# A nanobody against a helical face of a glutaredoxin domain

A site that mixes exposed hydrophobic groups with charges of both signs poses a double problem: a binder has to cover the greasy surface without stranding a charge away from water. The site here, on a glutaredoxin domain-containing protein from Chloracidobacterium, was of this kind, built mainly from a helix and the loop and strand after it.

Target sequence: MLDEAVYIYDDGEREAEVSRLRAFFMGLGADFKVVNVTEDEAARQLVAKWADNASAAFPIVRIGEKIRAVFFNATPDMLAPAYAPGVGAALTGQPVTVYSAGWCPDCRHLESYLDDAGATYDKIDIERIAGAPEQIIEWSGGRRVVPTVKIGAAALLFNPGPQALGRLLGF

Starting nanobody (VHH) sequence: EVQLVESGGGLVQPGRSLTLSCAASGSISSFNAMGWYRQAPGKQRELVAAISRTRIDYADSVKGRFTISRDNAKNSIYLQMNSLRPEDTALYYCARLTAPLFGSAYWGQGTQVTVSS

Computed backbone of the complex, before any changes:
């Protein structure tokens, strides 16, 4: 996690929020870059794929060159559970959707973890629901990743470790 | 407990330079990252510059004009501010930068920088 590249996207209107994220990642020793989407067409197009209203979602934090997670309206408190155990969860009570496939061992492992934790979630079988494979490919920047987890309007996670997902959700 | 004391602020004309100092009461060699914040009247506090063992980070508004440095032997960090502009007018604070889970941030009282004709 600490060796993953981090991208902080903003529209130039979120100076205080971006400052908090810069301070957070500096304190972690993470490698990060701030990208103003009004000055970067490729970044603008990528952000548009993640949200219905990208300007309402800033700042956006992307983790990984191969996108592993995307956090919207991101704050240090939201991100901290992804980097360490024992931190209070910020996404508790958000609706959870798991994009899954029946042949997928990682999907069964994640779903078993969530079931054992008593979590409530919706499951989308990407082999049965029209448009679902295309949606997860678009979100990931071109990869068909299962399981893909959507946490409300707050996060997209691509094959997250069950323990990291549990920390984000408060388990 | 490490205390941080800022100094070096003052009233200067546009285009001039100032150096801010932040002296710690104990060793800072174990701190991963430290930084300078500023807060102008009516604005939220913003991170101006930060320095870690491996990285330096600047706000876009000060890149090329400000330089942060760290001297572990003197338990101090510095902010060299060149080509000062009226919009740099603010109360400047030194702080240890931590994630919420890694310990307390330490703040001094701040040092005022005023850039005016």
């Amino acid at each position: 996690m600490l060796d993953e590249a981090v991208y902080i996207y903003d529209d130039g209107e979120r100076e205080a929020e971006v400052s908090r994220l810069r301070a957070f990642f500096m304190g972690l020793g993470a490698d990060f870059k701030v990208v103003n989407v009004t000055e970067d067409e490729a970044a603008r197009q990528l952000v548009a794929k993640w949200a219905d209203n990208a300007s309402a979602a800033f700042p956006i934090v992307r983790i990984g060159e191969k996108i592993r997670a995307v956090f919207f309206n991101a704050t240090p408190d939201m991100l901290a559970p992804a980097y360490a155990p024992g931190v209070g969860a910020a996404l508790t009570g958000q609706p959870v959707t798991v994009y899954s496939a029946g042949w997928c061992p990682d999907c069964r492992h994640l779903e078993s973890y969530l079931d054992d934790a008593g979590a409530t979630y919706d499951k989308i079988d990407i082999e049965r629901i029209a448009g679902a494979p295309e949606q997860i490919i678009e979100w990931s920047g071109g990869r068909r990743v299962v399981p893909t987890v959507k946490i409300g309007a707050a996060a997209l996670l691509f094959n997250p470790g069950p323990q990291a997902l549990g920390r984000l959700l408060g388990f | 407990e490490v205390q941080l004391v800022e100094s070096g602020g003052g009233l200067v004309q546009p285009g001039r330079s100032l150096t801010l100092s932040c002296a710690a009461s104990g060793s800072i060699s174990s701190f991963n990252a430290m930084g300078w914040y500023r807060q102008a009247p009516g604005k939220q506090r913003e991170l101006v510059a930060a320095i870690s063992r491996t990285r330096i980070d600047y706000a876009d508004s000060v890149k090329g004009r400000f330089t942060i440095s760290r001297d572990n032997a003197k338990n101090s960090i510095y902010l060299q501010m060149n080509s000062l502009r009226p919009e740099d007018t603010a109360l400047y604070y030194c702080a240890r930068l931590t994630a919420p889970l890694f310990g307390s941030a330490y703040w001094g009282q701040g040092t005022q920088v005023t850039v005016s004709s």

Numbering runs sequentially along each chain and follows no antibody scheme. All structures and outcomes were computed, so each verdict came from a prediction and none from an experiment.

The target's helix presented Ala23, Phe24, Met26 and Leu28 alongside the positive Arg22, and its following loop carried the negative Asp31. Each mutant was made from, and compared with, the best design at that point, called the parent sequence.

## CDR2 and the target's Arg22, Met26 and Asp31

Consider Asp57Arg, in CDR2. The binder's aspartate formed a salt bridge with the target's Arg22 and lay against its Met26 and Phe32. Relative to the parent sequence, predicted affinity was greatly lowered. The mutant could not be placed reliably on the target, probably because an attractive charge pair had become a repulsive one.

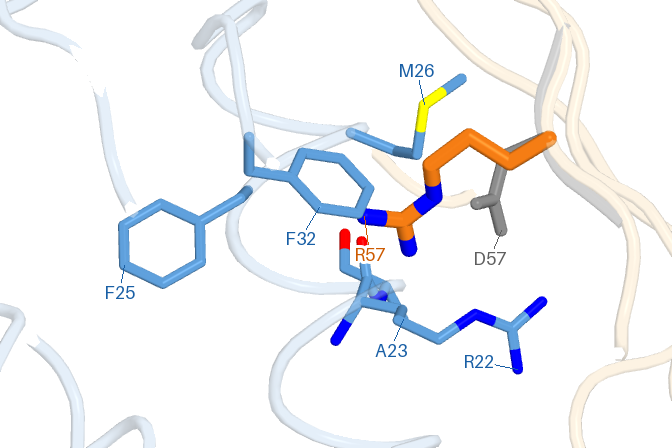
Asp57Arg laid onto the parent's pose near target Arg22, Met26 and Phe32, with the old side chain gray, the new one orange and target residues blue. Dashes in these pictures mark polar contacts in a single prediction; the text follows the consensus of the predictions, so the two can differ.

Asp57Glu lengthened the same partner of the target's Arg22 by one methylene while keeping its charge. It left the nanobody a much weaker binder in the prediction, again without a trustworthy bound structure. Negative charge alone was apparently not enough, and the carboxylate may have needed aspartate's shorter reach.

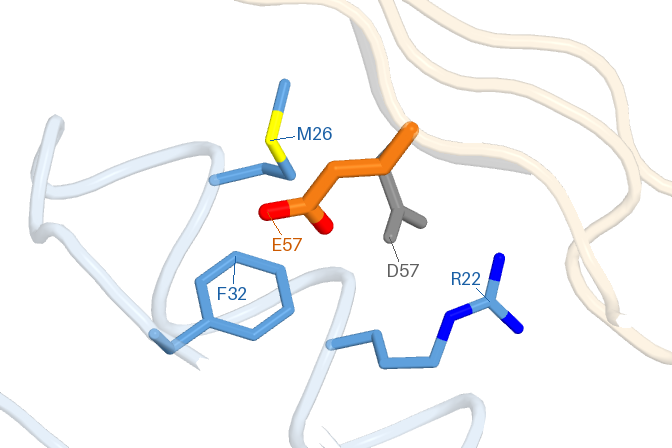
Asp57Glu laid onto the parent's pose, with target Arg22, Met26 and Phe32.

Ser52Asn changed a CDR2 serine that only grazed the target's Met26. For this mutant, binding was expected to be stronger than the parent's. Asn52 rested against Met26 and hydrogen-bonded to its backbone, suggesting that the longer amide spanned a gap that serine could not.

Elsewhere, the binder's Leu47 gained packing against the target's Ser19, while its Gln44 lost a hydrogen bond to target Arg20, and its Pro100 and Leu101 drew back from target Pro76 and Ala80, respectively. Asn52 was carried forward in the parent sequence.

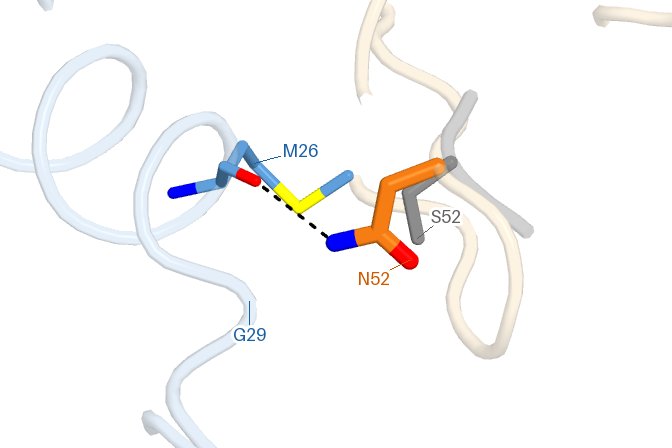
Ser52Asn beside target Met26 and Gly29.

Arg55Phe put an aromatic ring in place of the CDR2 arginine that leaned on the target's Asp31 and formed a salt bridge with it. Carrying it, the binder was predicted to interact far more weakly than the parent. No dependable binding geometry emerged, plausibly because the ring offered Asp31 no countercharge.

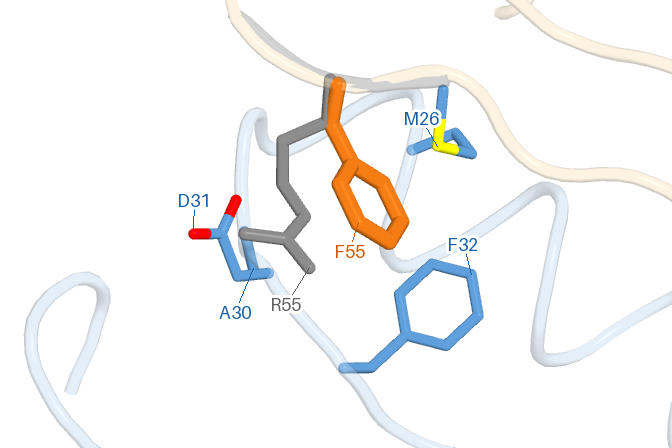
Arg55Phe with target Met26, Ala30, Asp31 and Phe32.

## Across the face of the helix

Ala33Leu enlarged a CDR1 alanine that lightly brushed the target's Met26 and Gly27. Computed affinity after this substitution was sharply reduced, and the mutant's position on the target was uncertain. A light contact need not mean spare room: leucine probably could not fit so close to the helix.

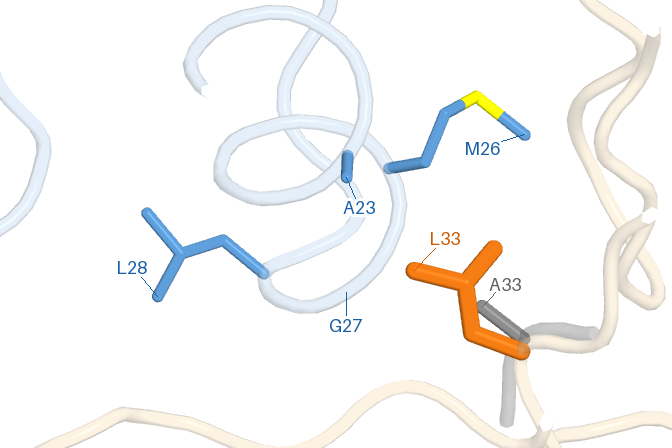
Ala33Leu laid onto the parent's pose, with target Ala23, Met26, Gly27 and Leu28.

Consider Leu97Ser, at a CDR3 leucine that sat against the target's Ala23. Predicted affinity fell far below that of the parent sequence, and no convincing complex was found. Alanine's side chain is just a methyl group, and a small polar serine likely covered it poorly.

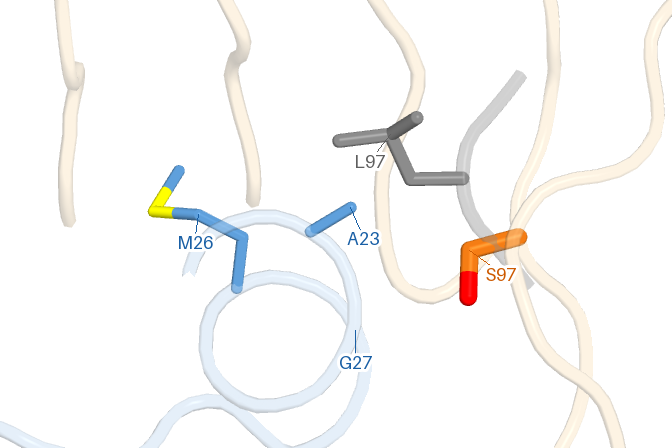
Leu97Ser with target Ala23, Met26 and Gly27.

Asp57Ile placed a branched hydrocarbon where the binder's aspartate paired with target Arg22 and touched Met26 and Phe32. It left the nanobody a far weaker predicted binder, with no well-defined way of docking. Hydrophobic neighbours apparently could not make up for the missing salt bridge. Taken together, the substitutions at this position suggested that both charge and length mattered.

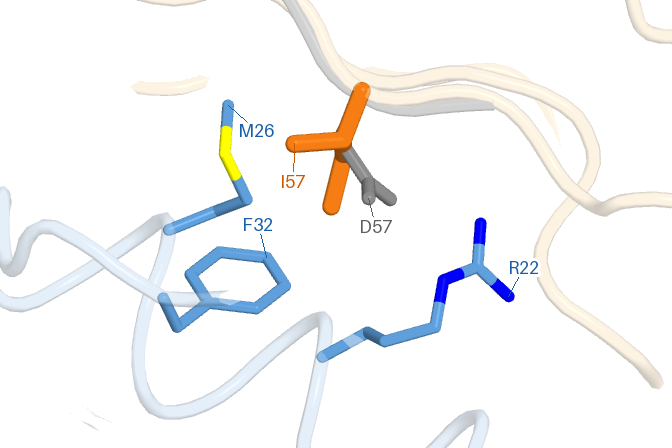
Asp57Ile laid onto the parent's pose, with target Arg22, Met26 and Phe32.

## The CDR3 and CDR1 loops

Leu101Gly removed a CDR3 side chain that by now only skimmed the target's Ala80 and Val87. Binding was expected to be stronger for this mutant than for the parent. Gly101 kept a faint contact with Val87, and the binder's neighbouring Pro100 now settled against that valine. Losing the bulk, or gaining glycine's backbone freedom, may have let the loop seat more closely. Gly101 joined Asn52 in the parent sequence.

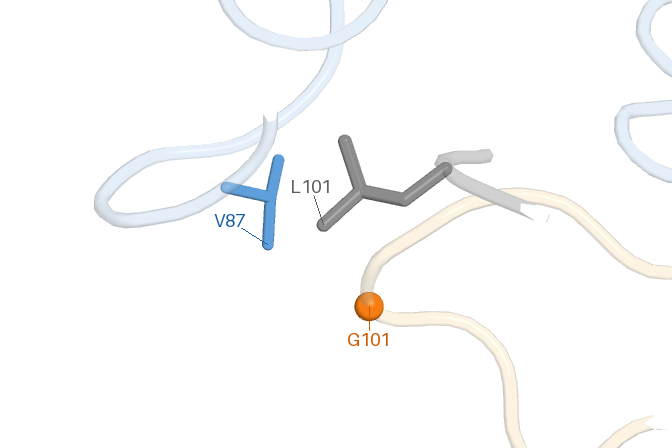
Leu101Gly near target Val87, with the earlier binder laid onto the new pose.

Ser29Thr added a methyl group to a CDR1 serine that had no consistent contact with the target. With it, the binder formed a modelled interaction that roughly matched the parent's. Threonine found no lasting partner either, which probably explains the indifference, and the parent kept its serine.

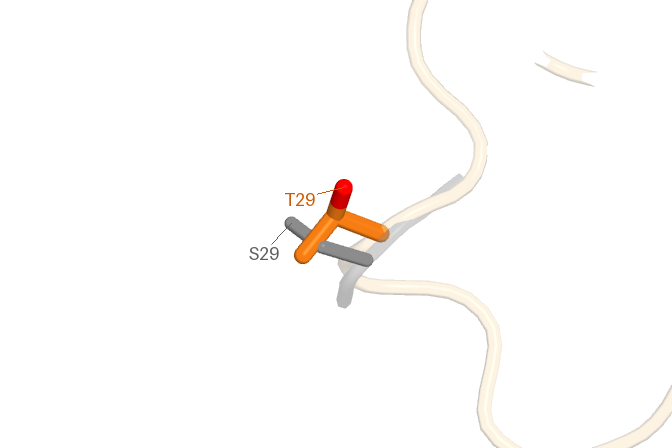
Ser29Thr, with no target residue near enough to be drawn.

Leu97Phe exchanged the binder's leucine over target Ala23 for a larger, flat ring. Predicted affinity afterwards was much reduced. Phe97 touched both Ala23 and Met26 on the target, but the binder's Pro100 lost its contact with target Val87. The ring may have displaced CDR3, a reminder that a new contact in one place can be paid for in another.

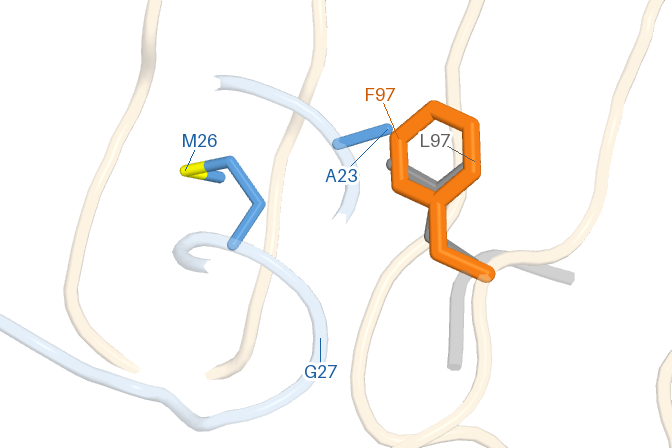
Leu97Phe with target Ala23, Met26 and Gly27.

## CDR2 beside the target's loop and strand

Consider Arg55Ile. In this parent, the binder's arginine lay along the target's Met26 and Asp31, formed a salt bridge with Asp31 and hydrogen-bonded to the backbone of Phe32. Relative to the parent, computed affinity was lowered.

Ile55 made nonpolar contact with Met26 and Phe32 but could supply neither polar interaction, which was the likely cost. The binder's Gln44 and Leu97 also lost their packing against target Ala16 and Ala23, respectively.

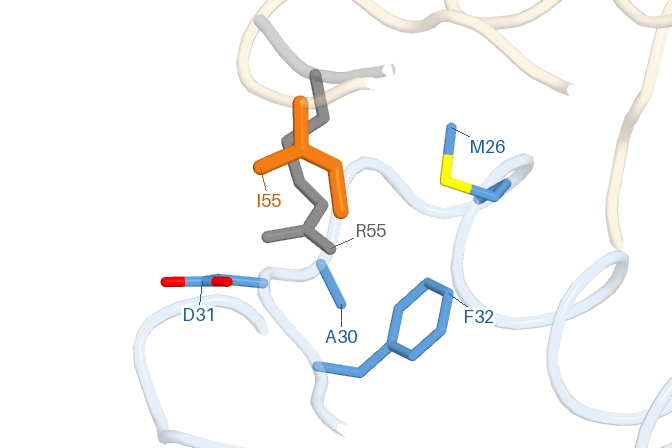
Arg55Ile with target Met26, Ala30, Asp31 and Phe32.

Thr54Ser trimmed a methyl group from the adjacent CDR2 residue, which did not regularly touch the target. It left the nanobody about as good a binder in the prediction, and was not carried forward. Serine made no persistent contact either, so this position seemed to lie outside the working interface despite being next to Arg55.

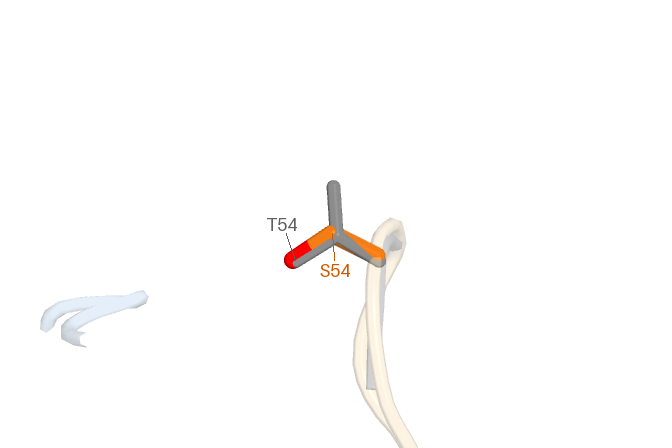
Thr54Ser, with no target residue close enough to appear.

Arg55Leu replaced the binder's partner for target Met26, Asp31 and Phe32 with an isomer of isoleucine. For this mutant, binding was expected to be far weaker than the parent's. Leu55 rested on Met26 and Phe32, and again the missing salt bridge and backbone hydrogen bond were the probable cause. The contacts did not explain why leucine fared worse than isoleucine.

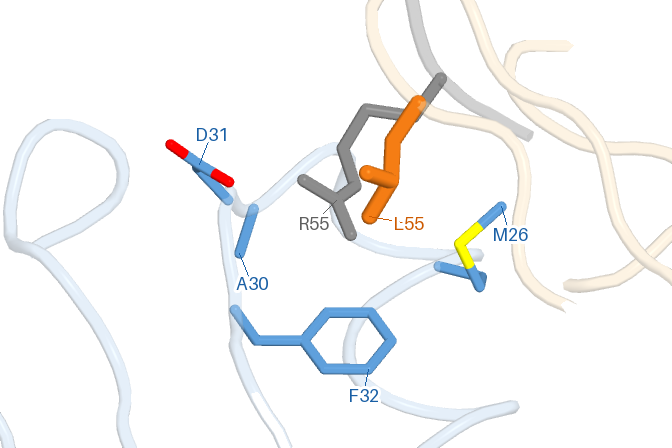
Arg55Leu with target Met26, Ala30, Asp31 and Phe32.

## The partners of the target's Ala23 and Asp31

Leu97Asn swapped the CDR3 leucine on target Ala23 for an amide of broadly similar shape. Carrying it, the binder formed a much weaker predicted interaction than the parent, and its placement was unreliable. Set beside serine and phenylalanine, this suggested that the position needed both a nonpolar surface and about leucine's size.

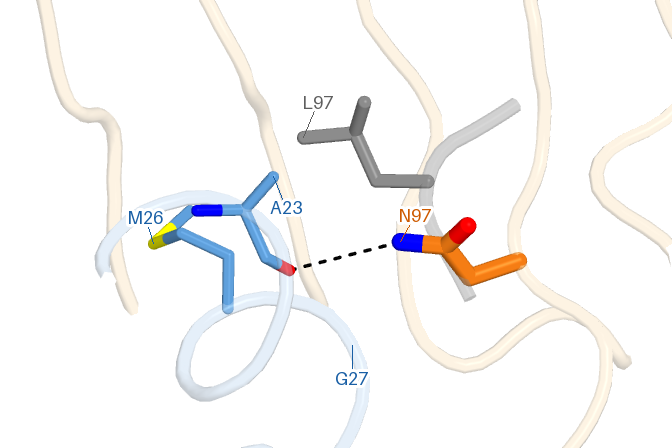
Leu97Asn with target Ala23, Met26 and Gly27.

Arg55Glu reversed the charge of the binder residue that paired with target Asp31 and also engaged Met26 and the Phe32 backbone. Modelled affinity after the substitution was greatly reduced, and no credible bound arrangement was found. Glutamate presumably forfeited the salt bridge, like the other replacements here, and added repulsion between two carboxylates.

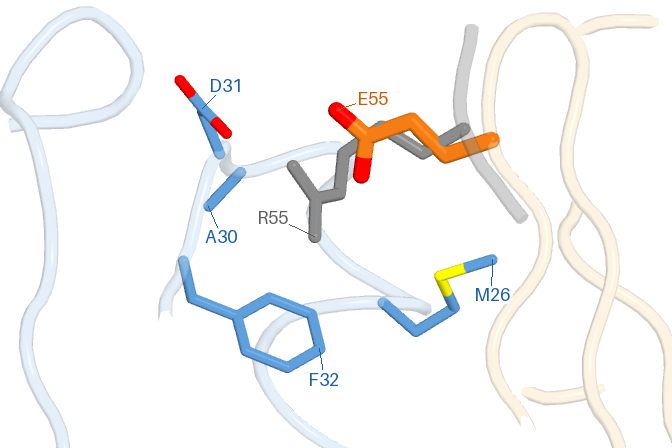
Arg55Glu with target Met26, Ala30, Asp31 and Phe32.

## The whole interface

The best design carried Ser52Asn and Leu101Gly. It was predicted to bind far better than the starting nanobody, and its interface was modelled with confidence.

Final sequence: EVQLVESGGGLVQPGRSLTLSCAASGSISSFNAMGWYRQAPGKQRELVAAINRTRIDYADSVKGRFTISRDNAKNSIYLQMNSLRPEDTALYYCARLTAPGFGSAYWGQGTQVTVSS

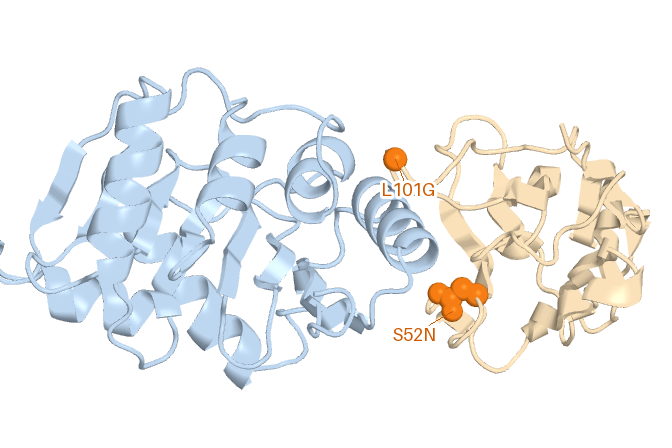
The final complex, with the target pale blue, the binder pale orange and the Ser52Asn and Leu101Gly substitutions shown as orange spheres.

The predictions favored a binder that surrounded the target's Met26 and answered the charge on either side of it. In CDR2, that meant a short acid, Asp57, facing target Arg22; a long base, Arg55, reaching target Asp31 and the Phe32 backbone; and an amide, Asn52, bonding to the Met26 backbone.

Along the helix they favored close fit, with the binder's small Ala33 beside Met26 and its aliphatic Leu97 over Ala23. In CDR3, glycine was preferred to leucine at position 101, with Pro100 lying against the target's Phe24, Ala80 and Val87. Other binder contacts went untested, including Ala99 and Phe102 on target Leu28, Asn32 on the Gly27 backbone, and framework Leu47 on Ser19, Arg22 and Ala23.

The predictions argued against removing or reversing the charge at binder positions 55 and 57, lengthening the acid at 57, adding bulk at 33, and placing a polar or aromatic side chain at 97. Conservative changes at 29 and 54, which lacked stable contact with the target, made little predicted difference.